Interviewer: How does a small protein cover a patch of aromatic side chains while also satisfying the polar loops around it? That is the problem posed by this site on the FKBP-type PPIase domain of trigger factor from Nitratiruptor sp.

The target sequence is: GDLVVIDFKGTLEDGSEIEGGSAQNFELRLGSGQFIPGFEEQVEGMKKGETKTIEVTFPEDYPNKELAGKKANFEVTLHTIKEKEKI

The starting minibinder, 69 residues long, is: SMFREAILNALRRRLLREGLSDREADRVVEEIRNDKKLFAVVFLMMARPDEKELPEQVRRLIRRVRAQQ

Co-folded model of the target and the binder:
Amino acid sequence: GDLVVIDFKGTLEDGSEIEGGSAQNFELRLGSGQFIPGFEEQVEGMKKGETKTIEVTFPEDYPNKELAGKKANFEVTLHTIKEKEKI
Amino acid sequence: SMFREAILNALRRRLLREGLSDREADRVVEEIRNDKKLFAVVFLMMARPDEKELPEQVRRLIRRVRAQQ
């Protein structure tokens, strides 16, 4: 998949910020399948400069009990596509 | 904080299962604790089962830690 550069900021449904759940200039390889379900899929297809709020649900067995099983919103900004994967 | 430490402790256990020594795992975890971008990788990664390959950023760090011994 494409290698993209994004910012993201995670909040819980009550609006509280998720400690450690944000980053600037984060490099993400789309399609890796290594990250929280739904995250990569909702970033895929975003255009350069676009900001989108995506929703994910942490699995019940996530190591942080305050997040396990909870919905979170991530505000994602796609800055650029560093590498486009050839088909 | 205790919030981040739960995630880092889970990472440490995963690194030991991947074959790292205690010393190697401690060094990797400490690097991630002090690097906001690397922590973000782990934060997102820990939502997936262990059978998935570790992200490239983490694998690169492991190689660096091993080369420094």

Designer: All structures and binding effects here are predictions from modelled interfaces, not measurements. The binder's third helix lays Phe43 and Leu44 against the aromatic patch. Its first helix lies along the target loops bearing Glu19 and Tyr62, while Arg48 and the fourth helix meet the region around target Gln34.

Interviewer: Would Phe43Met tighten or loosen the binder's grip?

Designer: Tighten it, the predictions say, so this variant becomes the reference, the design that changes are made on and compared with. The phenylalanine touches target Ile18, Gly20, Gly21, Phe58, Tyr62, Leu67 and Phe74. Methionine keeps only Gly21, Phe74 and the backbone hydrogen bond to Tyr62, while binder Lys37 gains a bond to the backbone of target Asn25. A flexible chain may fit this pocket more comfortably than a rigid ring.

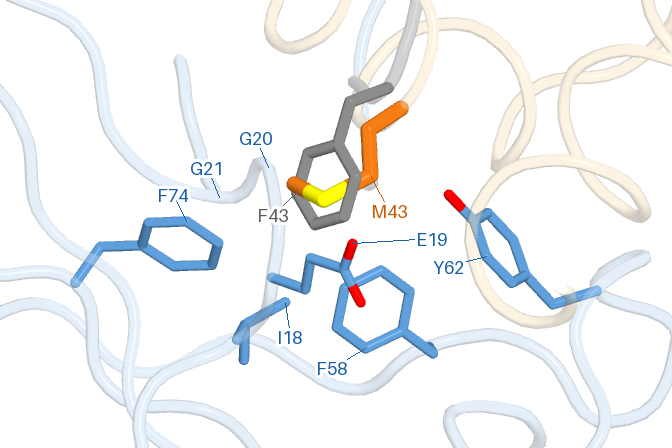
Phe43Met, with the old side chain gray, the new one orange, and target residues including Ile18, Phe58, Tyr62 and Phe74 blue. Only one of the repeated predictions is pictured each time, with dashes for its possible hydrogen bonds; the description keeps to bonds found in a majority of the models.

Interviewer: Does the Ile7Met + Glu53Ala variant bind more tightly than the reference?

Designer: No, it is predicted to bind far less tightly, with no reliable placement on the target. In the reference, Ile7 rests against target Tyr62 and Asn64, and Glu53 bonds through its backbone to target Gln34. Alanine could keep that bond, which casts suspicion on losing the branched isoleucine, but neither change is isolated.

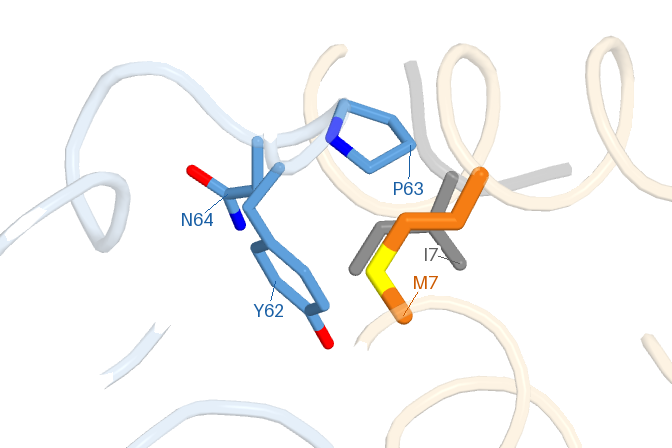
Ile7Met beside target Tyr62, Pro63 and Asn64.

Interviewer: Does Ala10Gly make the binder stick better?

Designer: No, predicted binding is much worse, and the docking becomes uncertain. The methyl of Ala10, in the first helix, meets target Pro63. Glycine removes it and generally makes helices more flexible, though either cost may depend on the rest of the binder.

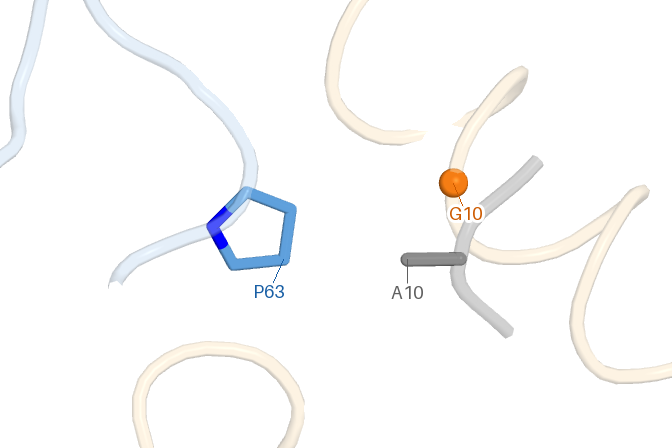
Ala10Gly next to target Pro63.

Interviewer: Is Phe3Met + Val58Ile likely to strengthen binding?

Designer: No, it is predicted to be neutral. In the first helix, methionine loses the ring's contact with target Glu66 but keeps Glu19, Asn64 and Leu67, so a ring may be dispensable there. Binder position 58, in the fourth helix, has no lasting contact with the target either way.

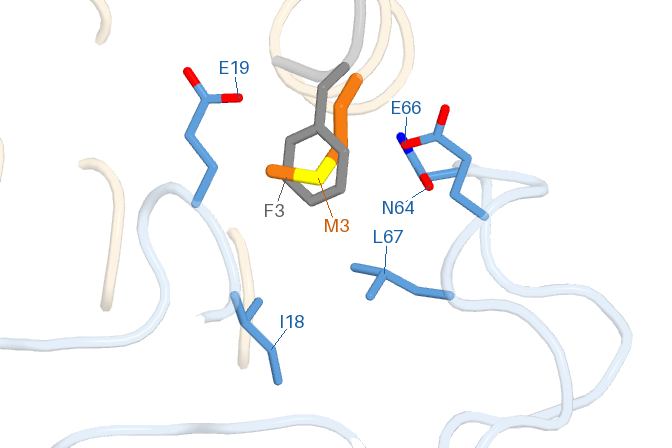
Phe3Met among target Glu19, Asn64, Glu66 and Leu67.

Interviewer: Would Lys36His + Arg48Lys + Gln57Ile tighten or loosen the grip?

Designer: Loosen it greatly, by prediction, leaving no trustworthy arrangement. Lys36 only grazes target Ser22, but Arg48 lies along target Gly33, Gln34, Phe35 and Pro37 and bonds to the Phe35 backbone. Gln57 bonds to the backbone of target Glu27. Lysine lacks arginine's broad hydrogen-bonding group and isoleucine's side chain is nonpolar, so either could contribute.

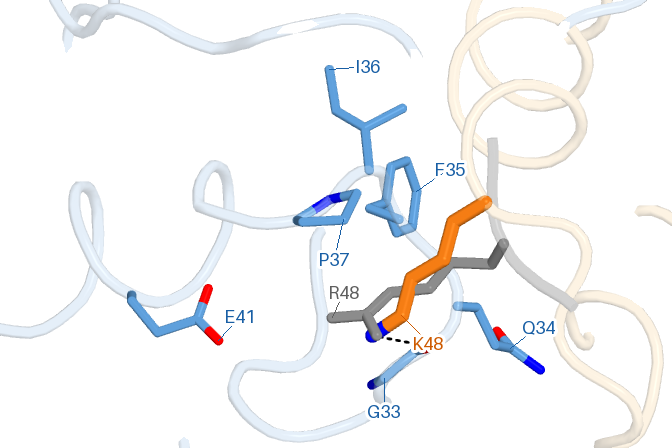
Arg48Lys near target Gly33, Gln34, Phe35 and Pro37.

Interviewer: Does the Gln57Asp variant bind more tightly than the reference?

Designer: No, far less tightly in the predictions, and its position is unresolved. Aspartate cannot donate a hydrogen bond to the backbone of target Glu27 as glutamine can, and it brings a negative charge near that glutamate. That probably matters as long as position 57 faces Glu27.

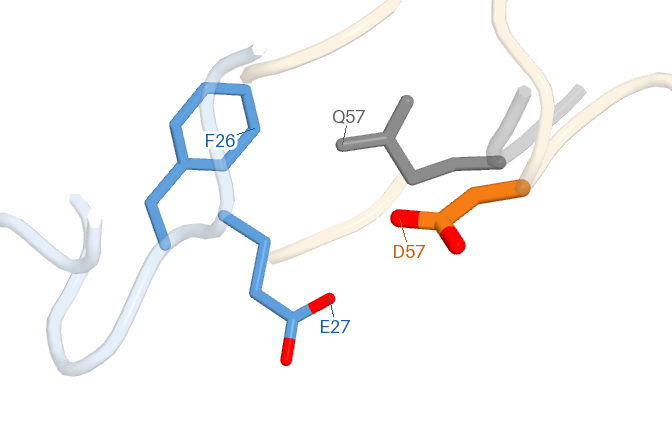
Gln57Asp beside target Phe26 and Glu27.

Interviewer: Does Ile7Leu + Phe39Thr + Leu44Val make the binder stick better?

Designer: No, computed binding falls sharply, and no convincing complex emerges. Leu44 reaches target Phe8, Phe35, Phe39 and Phe74 and shares a backbone hydrogen bond with Ile36. Valine may be too short for that cluster. The binder's own Phe39 covers target Gly20, and its Ile7 is reshaped too, so the blame cannot be assigned.

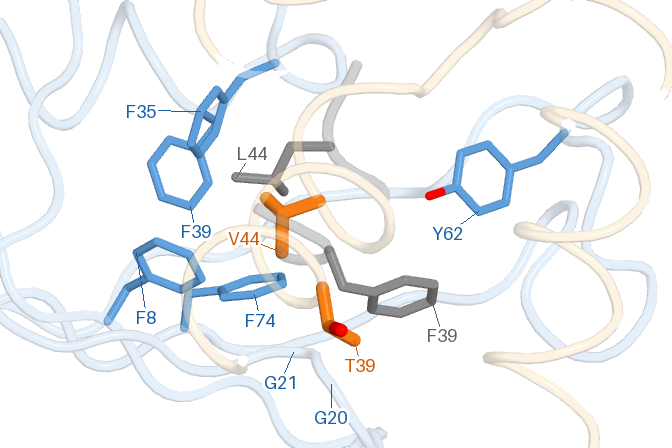
Leu44Val + Phe39Thr with target Phe8, Gly20, Phe35, Phe39 and Phe74.

Interviewer: Is Ala10Gly + Pro55Ala likely to strengthen binding?

Designer: Yes, the predicted gain is large, and both changes enter the reference. Gly10 hardly reaches target Pro63, and Ala55, in the fourth helix, gives up proline's contact with target Phe35. Binder Ala6, Lys37 and Ala40 gain contacts with target Asn64, Gln24 and Gly21 respectively, while Glu53 and Gln57 lose their hydrogen bonds to the target. Since Ala10Gly alone does badly, Pro55Ala makes the difference, perhaps by letting the binder settle differently. Its effect without the glycine is unknown.

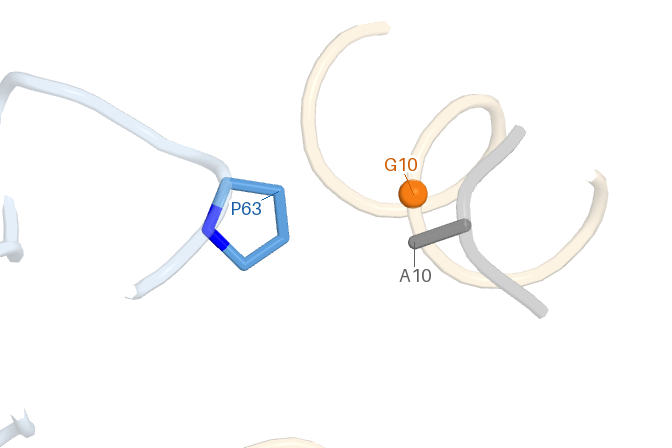
Ala10Gly next to target Pro63.

Interviewer: On this reference, would Gln57Asp tighten or loosen the grip?

Designer: Neither, according to the predictions. Gln57 now lies against target Gln34 and has no bond to Glu27 to lose, which may explain the milder result. Aspartate only skims Gln34, and binder Arg48 loses its bonds to the backbone of target Gly33 and Phe35.

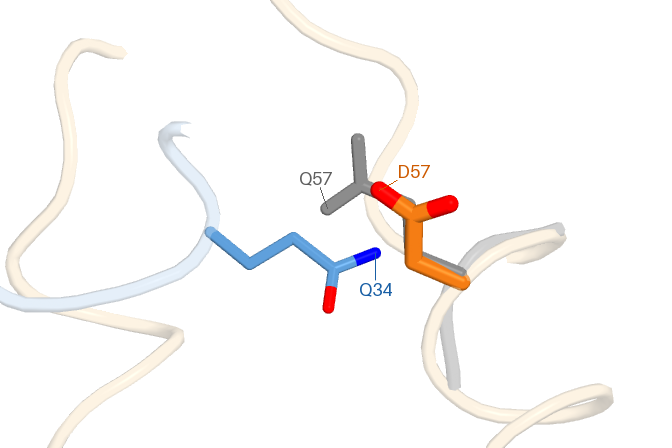
Gln57Asp beside target Gln34.

Interviewer: Does the Lys37Asn variant bind more tightly than the reference?

Designer: No, it is expected to bind about as tightly. Lys37, in the third helix, bonds to the backbone of target Gln24 and Asn25. Asparagine keeps the Gln24 bond and touches Ala23, so a shorter hydrogen-bond donor seems adequate along this strand.

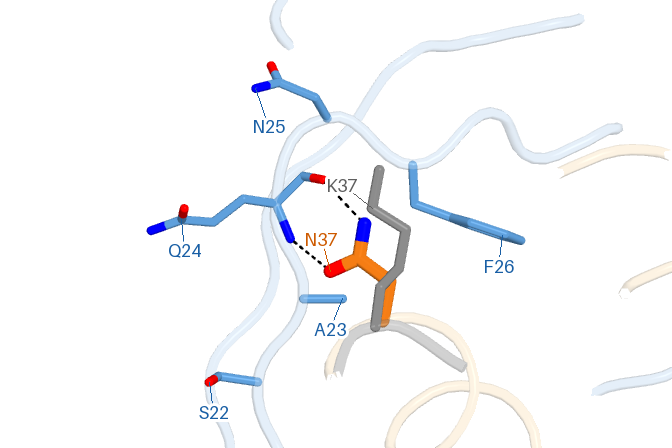
Lys37Asn along the target strand from Ser22 to Phe26.

Interviewer: Does Asp35Asn + Glu51Asn + Gln57Asp make the binder stick better?

Designer: Yes, predicted binding improves, and all three are carried forward. Asp57 now hydrogen-bonds to target Gln34, and binder Met43 picks up target Leu67. Binder loop positions 35 and 51 make no persistent contact before or after. Removing their negative charges might offset the new aspartate near an acidic target, but this round does not separate their effects.

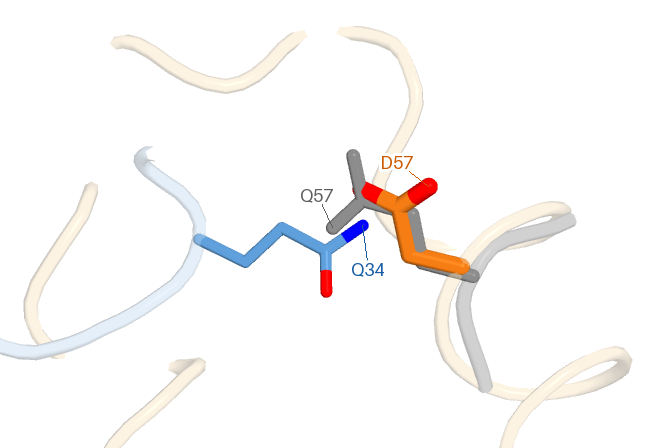
Gln57Asp beside target Gln34.

Interviewer: Is Phe39Tyr + Met45Tyr + Met46Ile likely to strengthen binding?

Designer: No, it is predicted to weaken it severely, with no dependable binding geometry. In the reference, Phe39 covers target Gly20, Met45 meets target Phe35, and Met46 lies on target Tyr62 and Pro63. Added bulk and branching could crowd this face of the third helix, though any of the changes might be responsible.

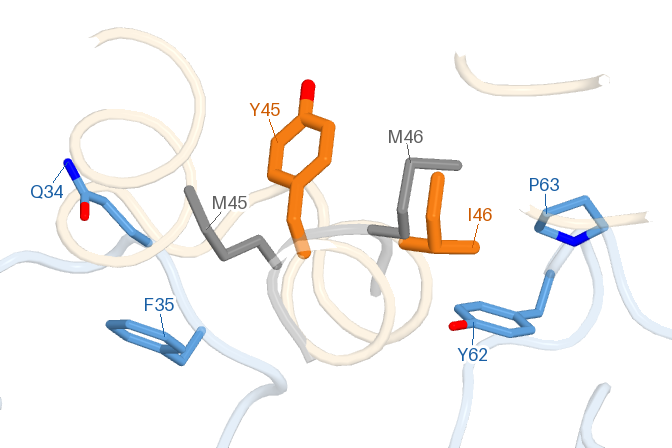
Met46Ile + Met45Tyr laid onto the earlier design's pose, with target Gln34, Phe35, Tyr62 and Pro63.

Interviewer: Would Arg13Asn tighten or loosen the grip?

Designer: Neither, as modelled. Arg13, in the first helix, just brushes target Pro63, and asparagine makes no regular contact. There seems to be little to lose at this edge.

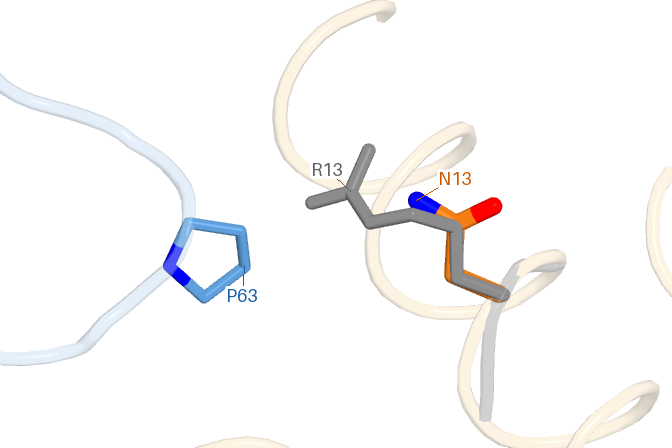
Arg13Asn near target Pro63.

Interviewer: Does the Ala6Gln variant bind more tightly than the reference?

Designer: No, computed binding is about equal. Glutamine keeps alanine's contact with target Asn64 and adds hydrogen bonds to it and to the backbone of target Lys65. Such bonds at the rim may merely replace bonds to water.

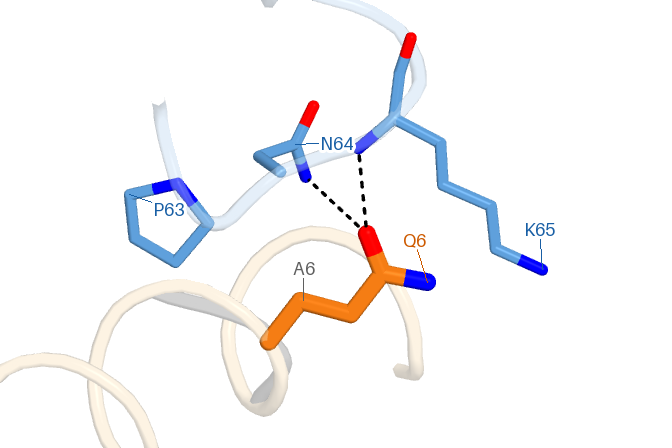
Ala6Gln with target Pro63, Asn64 and Lys65.

Interviewer: Does Ile7Trp + Ala40Asn make the binder stick better?

Designer: No, the prediction is far worse, and the binder finds no clear seat. Ala40 nestles against target Phe8, Gly21 and Ser22, and Ile7 against target Tyr62 and Asn64. Both replacements are larger, so either could push the surfaces apart.

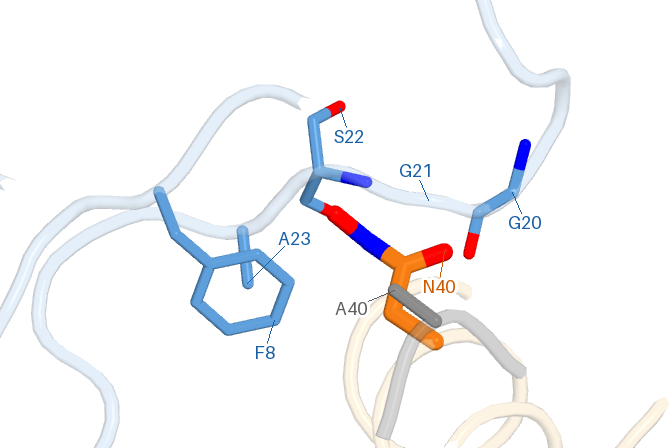
Ala40Asn among target Phe8, Gly21 and Ser22.

Interviewer: Is Arg4Ala + Ala6Ser likely to strengthen binding?

Designer: No, the expected effect is neutral. Trimming Arg4 nearly removes its contact with target Glu19, while Ser6 adds a hydrogen bond to target Asn64. The effects may cancel, or both may be small.

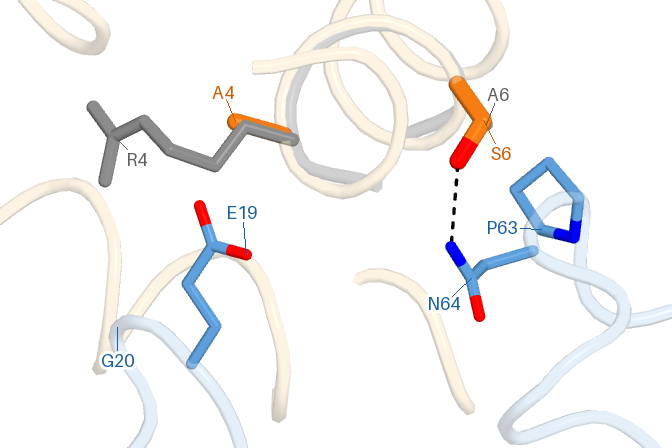
Arg4Ala + Ala6Ser with target Glu19, Gly20, Pro63 and Asn64.

Interviewer: Would Val41Ala + Met45His + Met46Glu tighten or loosen the grip?

Designer: Loosen it a great deal, in predictions that settle on no credible complex. Val41 touches target Phe8, Phe26 and Phe35, and the two methionines cover target Phe35, Tyr62 and Pro63. Together, the changes probably strip hydrophobic cover from those rings and put polar groups in its place.

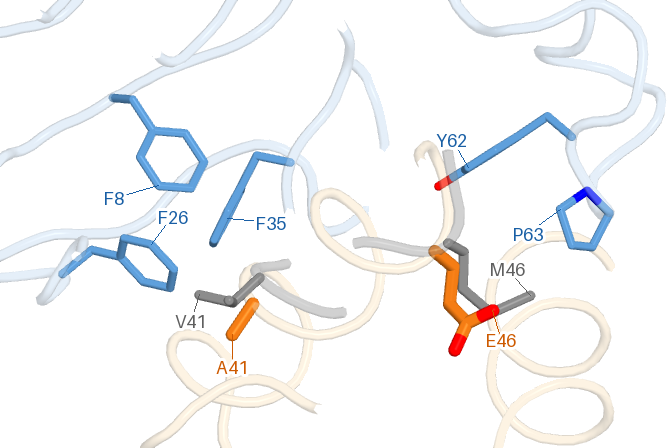
Val41Ala + Met46Glu with target Phe8, Phe26, Phe35, Tyr62 and Pro63.

Interviewer: Which design comes out best overall?

Designer: The one carrying Ala10Gly + Asp35Asn + Phe43Met + Glu51Asn + Pro55Ala + Gln57Asp. It is predicted to bind far better than the start, with a confidently modelled interface.

Its sequence is: SMFREAILNGLRRRLLREGLSDREADRVVEEIRNNKKLFAVVMLMMARPDNKELAEDVRRLIRRVRAQQ

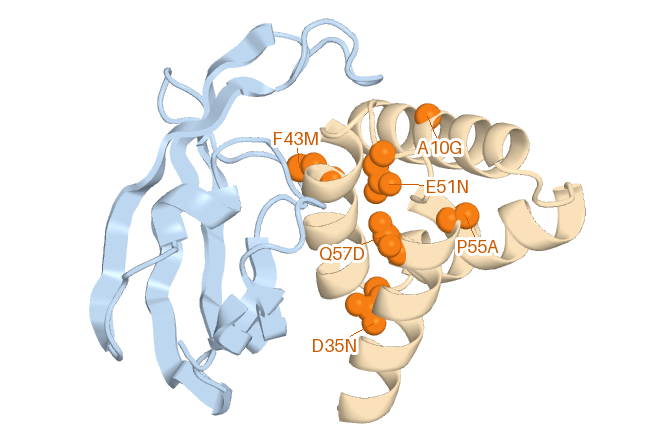
The final complex, with the target pale blue, the binder pale orange and side chains that differ from the start as orange spheres.

Interviewer: What does this target want from a binder?

Designer: The predictions favor a hydrophobic third helix fitted to the aromatic patch: small Ala40 and Ala47, aliphatic Val41 and Leu44, and flexible methionines at 43, 45 and 46, flanked by Phe39 and the first helix's Ile7. Of these, only Met43 is supported by a single change. The rest are inferred from contacts and combined changes.

Around that core, they favor hydrogen-bond donors for the target's backbone, lysine or asparagine at 37 and arginine at 48. Other preferences depend on context: Gly10 is favored together with Ala55, and Asp57 when it faces target Gln34 and comes with Asn35 and Asn51.

Extra hydrogen bonds from binder position 6 bring no predicted gain. What the predictions warn against is an acid facing target Glu27, and combinations that shorten, enlarge or add polarity to the closely fitted hydrophobic side chains.